The target is a chromosomal replication initiator DnaA C-terminal domain-containing protein from Caudoviricetes.

Target sequence: MNCQKLKNDFINMKDKTLKEVCDILRKYDMNWEISLSYFVAGLFGVDRADMLSKDRSKDIVYARWFYWYVLREVCKKDYETIAQEVSIDDAIFVTSSIYQGISNMQELISSNSFYRDKWMIVKSMVSLKKPA

Starting nanobody, numbered sequentially along the chain: QVQLVESGGGLVRTGGSLRLSCAASGSTLSNYLVKWYRQAPGLQREWIATIYLFGVSEYASSVEGRFTGSRENEETVYLYLNNLEPEDTAVYYCEVVAVFGPESYWGQGTQVTVSS

A model of the two together, with the target as the first chain:
């Protein structure tokens, strides 16, 4: 995995069109989870490292829950697998926290148009990823 | 900072049609969802349409089949209002929602009046 190359492709995401971002995501098809973490951080306008940390700022926490929700719903991972994969360095997340965060995000998506719109963007992007 | 200009409102007879425009000043809309709302006097603002990217749109049941959103270029999103009825009389607003980031911006609205 070339994390520096992936990071370079996502530099200044706000300066790229969604089509350009989708083309970059297709380039990393076999590394979809890592690409999703950059993409979700961009969707919420948060720093990717903060999103993956234990930062407790409300905007960061909601972006983190959304990222876990995408791992659950798009990548079909179970909660224990998500907990293991998102626990990096000294940021450890237990399975019960993953379950609760995903449950809270599902509720937000169903009741709040901001989160629903972000989810619809992810779903539309996943549909475009399928080659002809 | 995105500044929006809505246009295309006016007076039209029942059964008539209008085309509303939502355009960003100094920017394109290629990285924005465009949402349409309307507000009749004394009522709450009502969501009526979301124009996503890549040809995806959603509509409220009250307007589905009559209203159609379109992205005909990168600068402007249109909402075609067909078979208008007096109940469609309202101020119509667009909201542009950033794909990347938490920002959204509102226009000042355009009046649509449907006479019987």

All structures here, and the effect of every mutation, come from computer predictions rather than measurements.

Q: In the starting design, the binder's Lys35 (CDR1) forms a salt bridge with target Asp117, and its Leu53 (CDR2) rests against target Leu18. What happens with K35P and L53S?

A: The variant ranks far lower, and no reliable binding arrangement emerges. Proline cannot replace the charge pair and may distort the strand, while serine offers little nonpolar surface. Either change could be responsible.

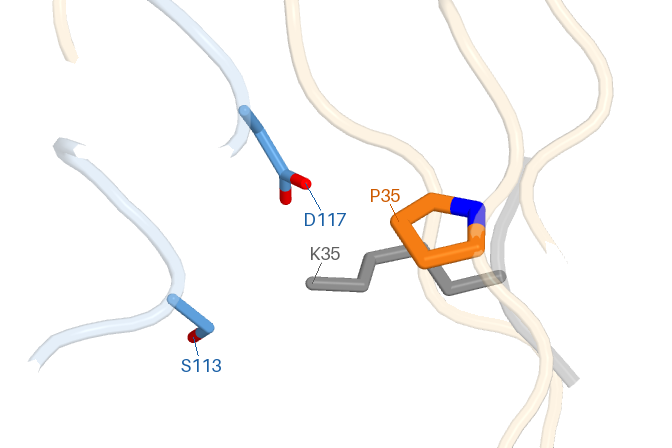
K35P near target Ser113 and Asp117, with the old side chain gray, the new one orange and target residues blue. These views use one predicted model apiece and draw its polar contacts as dashes; the discussion ignores those that don't recur across predictions.

Q: Binder Leu33 (CDR1) lies against target Asp117 and Ile121, and binder Glu103 (CDR3) pairs with target Lys14. How does L33E with E103R fare?

A: It underperforms badly in silico, leaving the binder's placement uncertain. Both mutations would bring like charges together, glutamate beside Asp117 and arginine beside Lys14, so repulsion is a plausible cause.

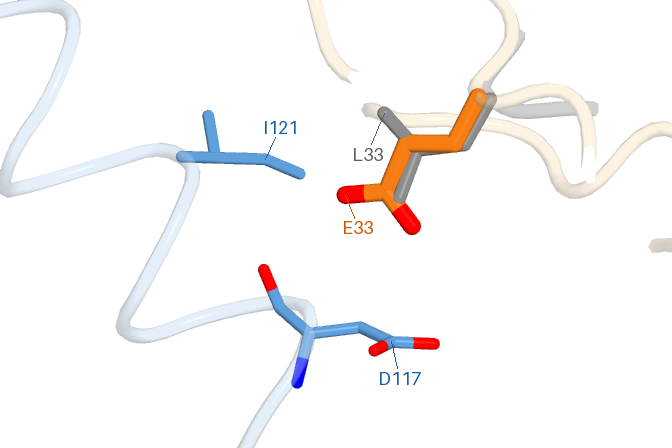
L33E beside target Asp117 and Ile121.

Q: Binder Asn31 (CDR1) touches target Thr17 and hydrogen-bonds to the backbone of Lys16 and Leu18. Binder Gly101 (CDR3) bonds backbone to backbone with target Gly42 and Leu43, and also to Lys118. What do N31H and G101T do?

A: The modelled interaction gets much weaker. His31 keeps only the Thr17 contact, Thr101 has no lasting partner, and binder Ala98 loses its bond to target Lys118. Hydrogen bonds lost in both loops probably outweigh new CDR2-side contacts with target Met120 and Ser124.

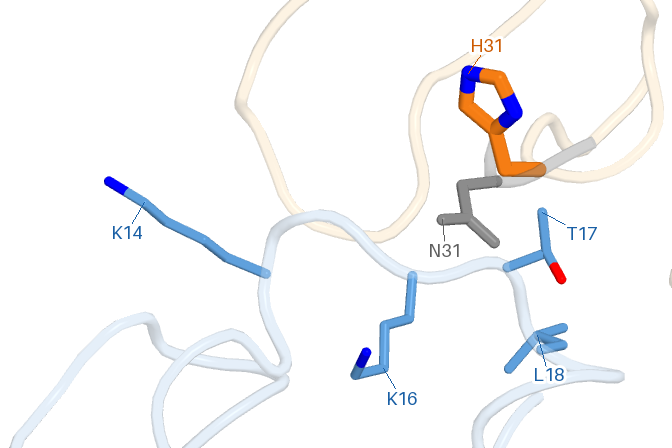
N31H near target Lys16, Thr17 and Leu18.

Q: Binder Phe54 (CDR2) covers target Leu18, Cys22 and Leu128, while binder Val99 (CDR3) leans on target Ile121 and bonds to Lys118 through its backbone. What follows from F54I and V99S?

A: This variant is expected to be a far weaker binder. Ile54 trades Cys22 for target Ser124, and Ser99 keeps the backbone bond but leaves Ile121. Binder Asn31 and Phe100 also lose their hold on Leu18. Thinner nonpolar packing may explain the drop, though neither mutation is isolated.

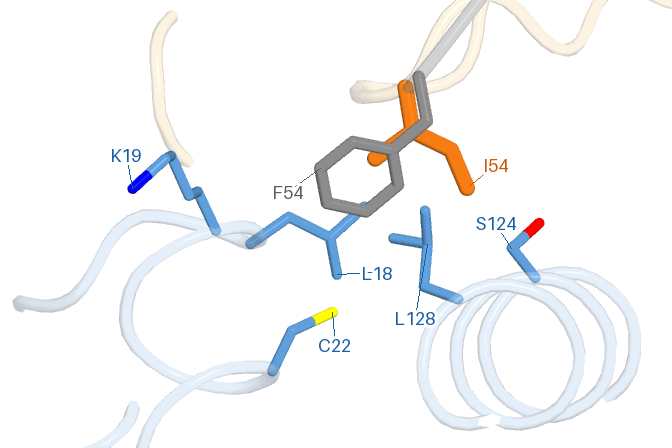
F54I among target Leu18, Cys22, Ser124 and Leu128.

Q: Binder Tyr52 (CDR2) sits against target Met120, and binder Glu103 has its salt bridge to target Lys14. Where do Y52D and E103R leave the design?

A: Far below the running best, without a dependable modelled complex. Aspartate removes the ring from Met120 and puts negative charge near target Asp117, while arginine again spoils the Lys14 pairing. Both look unfavorable, but their shares cannot be separated.

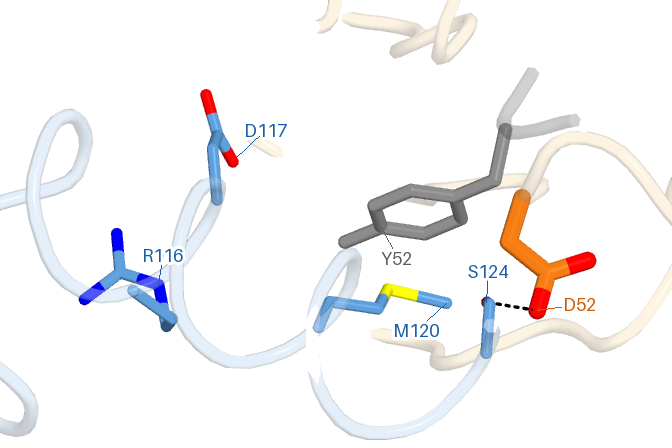
Y52D near target Arg116, Asp117 and Met120.

Q: Binder Gly101 hydrogen-bonds through its backbone to target Gly42, Leu43 and Lys118. What is the effect of G101Y alone?

A: It is predicted to diminish binding sharply. Tyr101 makes no consistent contact, and binder Ala98 and Val99 lose their backbone bonds to Lys118 as well. CDR3 apparently needs glycine's small size or flexibility to lie close against the helix carrying Gly42 and Leu43.

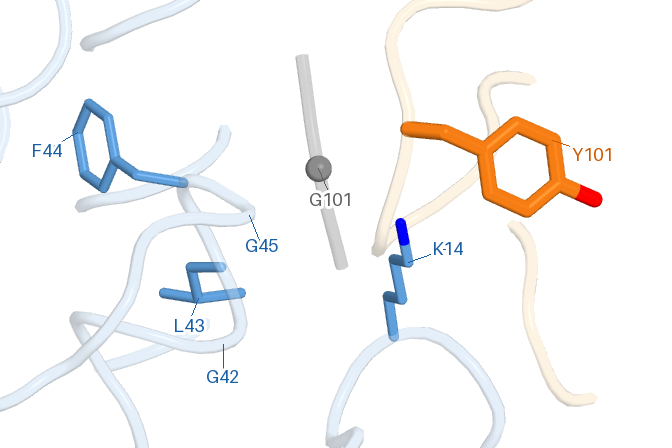
G101Y beside target Gly42, Leu43 and Phe44.

Q: In CDR2, binder Leu53 touches target Leu18, and binder Phe54 touches Leu18, Cys22 and Leu128. How does the pair L53P and F54L compare?

A: It outperforms the starting design in silico and becomes the running best. Pro53 still meets Leu18, while Leu54 reaches Leu18, Leu128 and target Ser124. Proline may steady the loop while leucine keeps the patch nonpolar. Ile54 reached the same residues in a much poorer variant, so these contacts alone do not explain the gain.

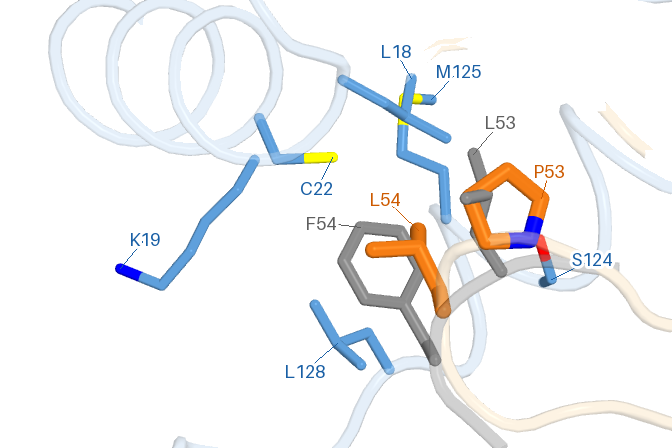
L53P and F54L facing target Leu18, Cys22, Ser124 and Leu128.

Q: Binder Asn31 bonds to the backbone of target Lys16 and Leu18 and touches Thr17. What does N31K do on the running best?

A: The modelled interaction gets stronger, and N31K is carried forward. Lys31 lies along target Asp15, Lys16 and Thr17 and bonds to the Asp15 backbone, while binder Val99 gains contact with Leu18. The longer side chain probably covers this loop better, and its charge may suit the nearby aspartate.

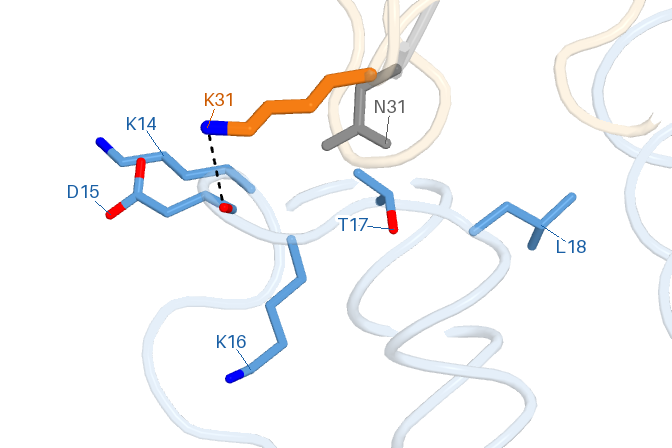
N31K along target Asp15, Lys16 and Thr17.

Q: Binder Val99 now contacts target Leu18 and Ile121, with a backbone bond to Lys118. What comes of V99H?

A: The ranking is essentially unchanged, and valine stays. His99 keeps Ile121 and the Lys118 bond, but neither it nor binder Leu54 touches Leu18. A new hydrogen bond from binder Tyr52 to target Arg116 may offset that loss.

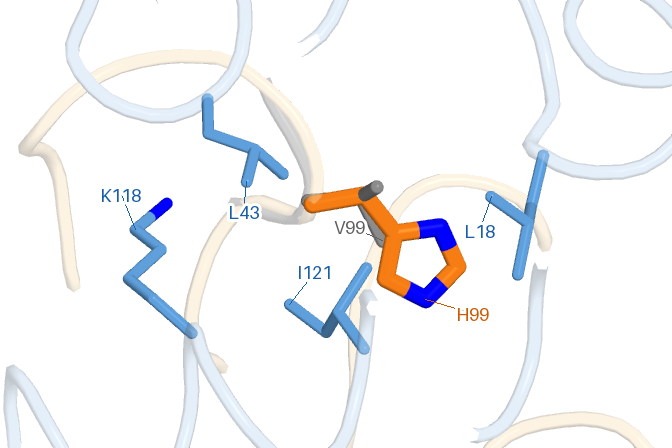
V99H among target Leu18, Lys118 and Ile121.

Q: Binder Lys31 runs along target Asp15 to Thr17, and Gly101 bonds to target Gly42, Leu43 and Lys118. What results from K31N with G101R?

A: The variant falls far in the ranking. Asn31 resumes its original bonds, and Arg101 swaps the glycine's partners for target Lys14. Binder Ala98 and Val99 let go of Lys118, and binder Phe100 leaves Gly42. Undoing N31K presumably costs something, but the disrupted CDR3 resembles G101Y and is probably the larger problem.

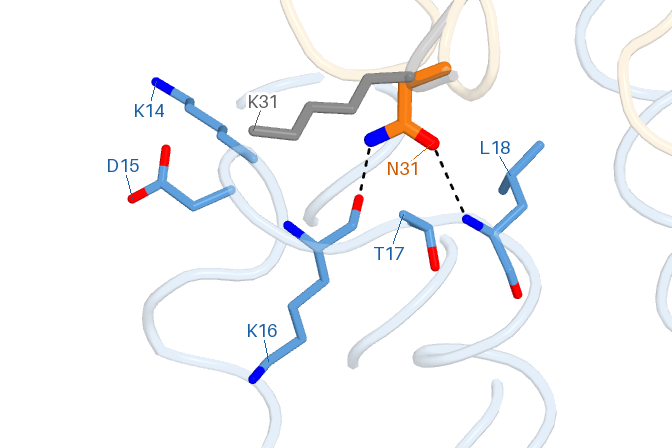
K31N near target Asp15, Lys16, Thr17 and Leu18.

Q: Binder Val97 (CDR3) has no regular contact with the target, whereas Lys31 touches target Asp15, Lys16 and Thr17. How do K31N and V97I perform?

A: They are expected to give a weaker binder. Asn31 returns to the backbone of Lys16 and Leu18, and Ile97 only grazes target Asp117. Since N31K helped on its own, its reversal could account for the decline.

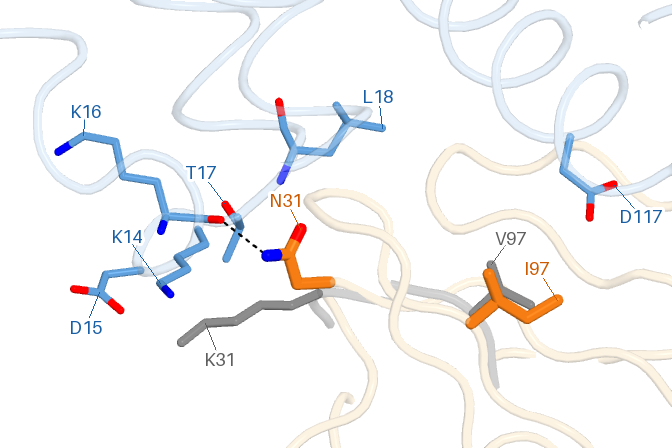
K31N and V97I with target Asp15, Lys16, Thr17 and Asp117.

Q: Binder Val97 makes no stable contact, and Gly101 holds target Gly42, Leu43 and Lys118. What about V97L with G101Y?

A: Predicted binding is greatly diminished. Leu97 finds no partner, and Tyr101 rests on target Lys14 instead. Binder Leu33, Ala98 and Val99 lose target Ile121, Lys118 and Leu18, respectively. G101Y was very damaging alone, so it is the likely cause.

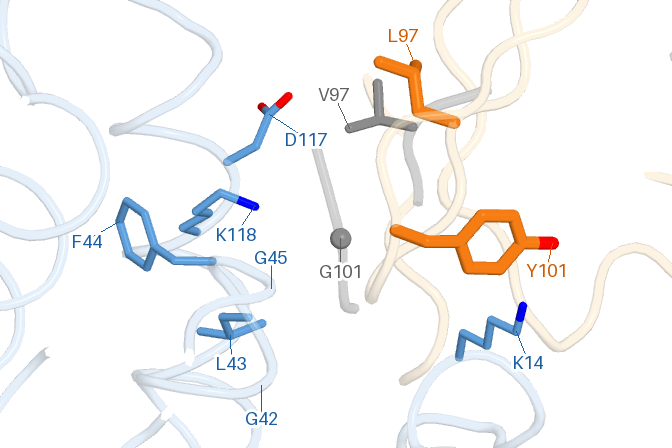
V97L and G101Y with target Lys14, Gly42, Leu43 and Asp117.

Q: In CDR2, binder Tyr52 contacts target Met120, and binder Val56 just brushes target Ser124. What do Y52W and V56K bring?

A: The variant ranks higher and takes over as the running best. Trp52 spans target Asp117 and Met120, Lys56 has no persistent contact, and binder Lys31 loses its hydrogen bond to target Asp15. The broader ring on the helix is a plausible source of the gain, although the two mutations are not tested apart.

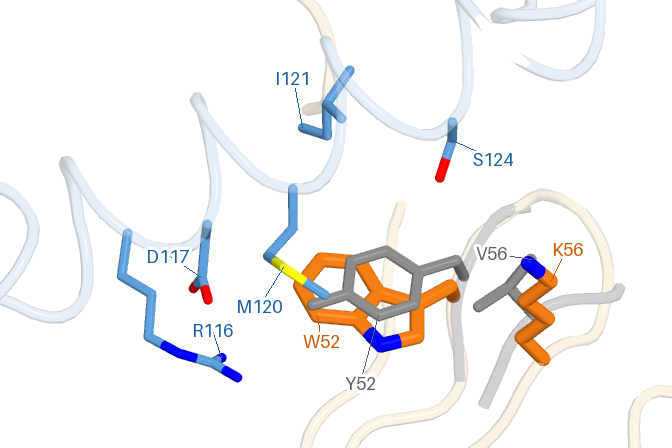
Y52W and V56K near target Asp117, Met120 and Ser124.

Q: In CDR3, binder Ala98 makes a backbone bond to target Lys118, and binder Pro102 lies against target Phe114. What happens with A98W and P102F?

A: The design strongly underperforms in silico, with no trustworthy docked position. Two bulky rings may crowd a loop that must sit close to the target, and removing proline could also alter its shape.

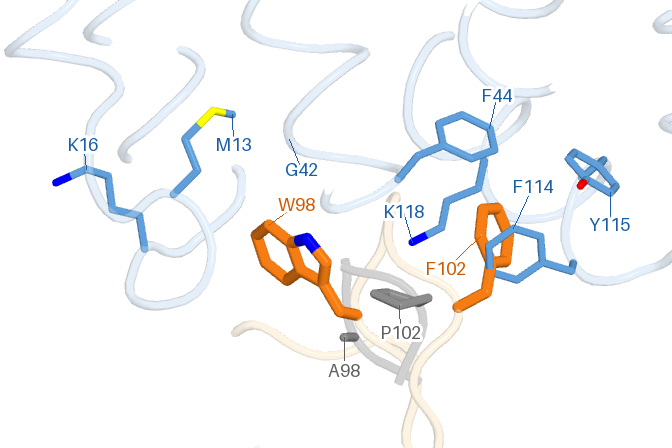
A98W and P102F, laid onto the earlier design's pose, near target Phe114 and Lys118.

Q: Binder Ser30 (CDR1) makes slight contact with target Thr17, and binder Phe100 (CDR3) nestles among target Met13, Leu18, Val21, Phe39, Gly42 and Leu43. How do S30R and F100S fare?

A: They rank far lower, and the prediction cannot place the binder reliably. Serine would leave this hydrophobic pocket largely empty, which is the likeliest explanation, though Arg30 may contribute.

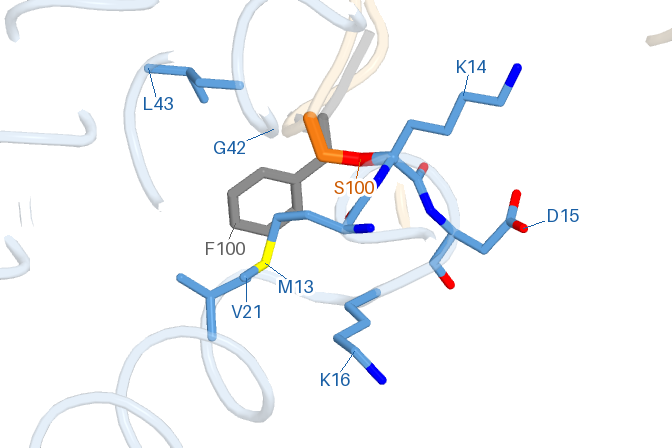
F100S among target Met13, Val21, Gly42 and Leu43.

Q: Binder Phe100 occupies that same pocket, and Pro102 touches target Phe114. What is the result of F100W with P102F?

A: The modelled interaction gets weaker. Trp100 keeps the pocket contacts, touches target Lys14 and bonds to the backbone of target Met13 and Lys16. Phe102 still meets Phe114, but binder Val99 loses target Leu18. The added contacts do not explain the decline, which may reflect crowding or the missing proline. This complex does hold together, hinting that A98W drove the larger loss in the earlier P102F variant.

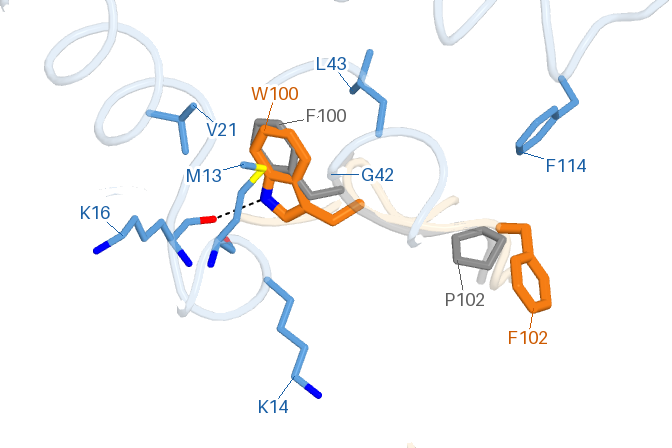
F100W and P102F with target Met13, Lys16, Leu43 and Phe114.

The best design overall carries N31K, Y52W, L53P, F54L and V56K. It ranks far above the start, and its interface is predicted with confidence.

Final sequence: QVQLVESGGGLVRTGGSLRLSCAASGSTLSKYLVKWYRQAPGLQREWIATIWPLGKSEYASSVEGRFTGSRENEETVYLYLNNLEPEDTAVYYCEVVAVFGPESYWGQGTQVTVSS

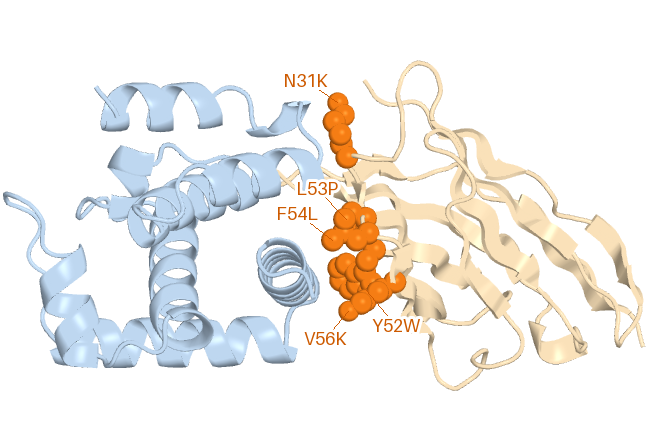
The final complex, with the target pale blue, the binder pale orange and side chains that differ from the start as orange spheres.

The predictions favor a binder centered on a close-fitting CDR3. Phenylalanine at 100 fills the target pocket lined by Met13, Leu18, Val21, Phe39 and Leu43. Glycine at 101 bonds to target Gly42 and Leu43 and, with the backbone of binder residues 98 and 99, holds target Lys118. Alanine at 98, valine or histidine at 99 against target Ile121, and proline at 102 against target Phe114 complete the loop.

Around it, they favor lysine at binder position 31 along target Asp15 to Thr17, leucine at 33 on Ile121, a large aromatic at 52 over target Met120, and the Pro53 and Leu54 pair near target Leu18 and Leu128. Binder Lys35 and Glu58 supply opposite charges for target Asp117 and Arg116, though Glu58 is never varied.

The clearest thing to avoid is replacing Gly101. Evidence from paired mutations also argues against serine at 99 or 100, extra bulk at 98, 100 or 102, proline at 35, acidic residues at 33 or 52 near target Asp117, and arginine at 103 near target Lys14.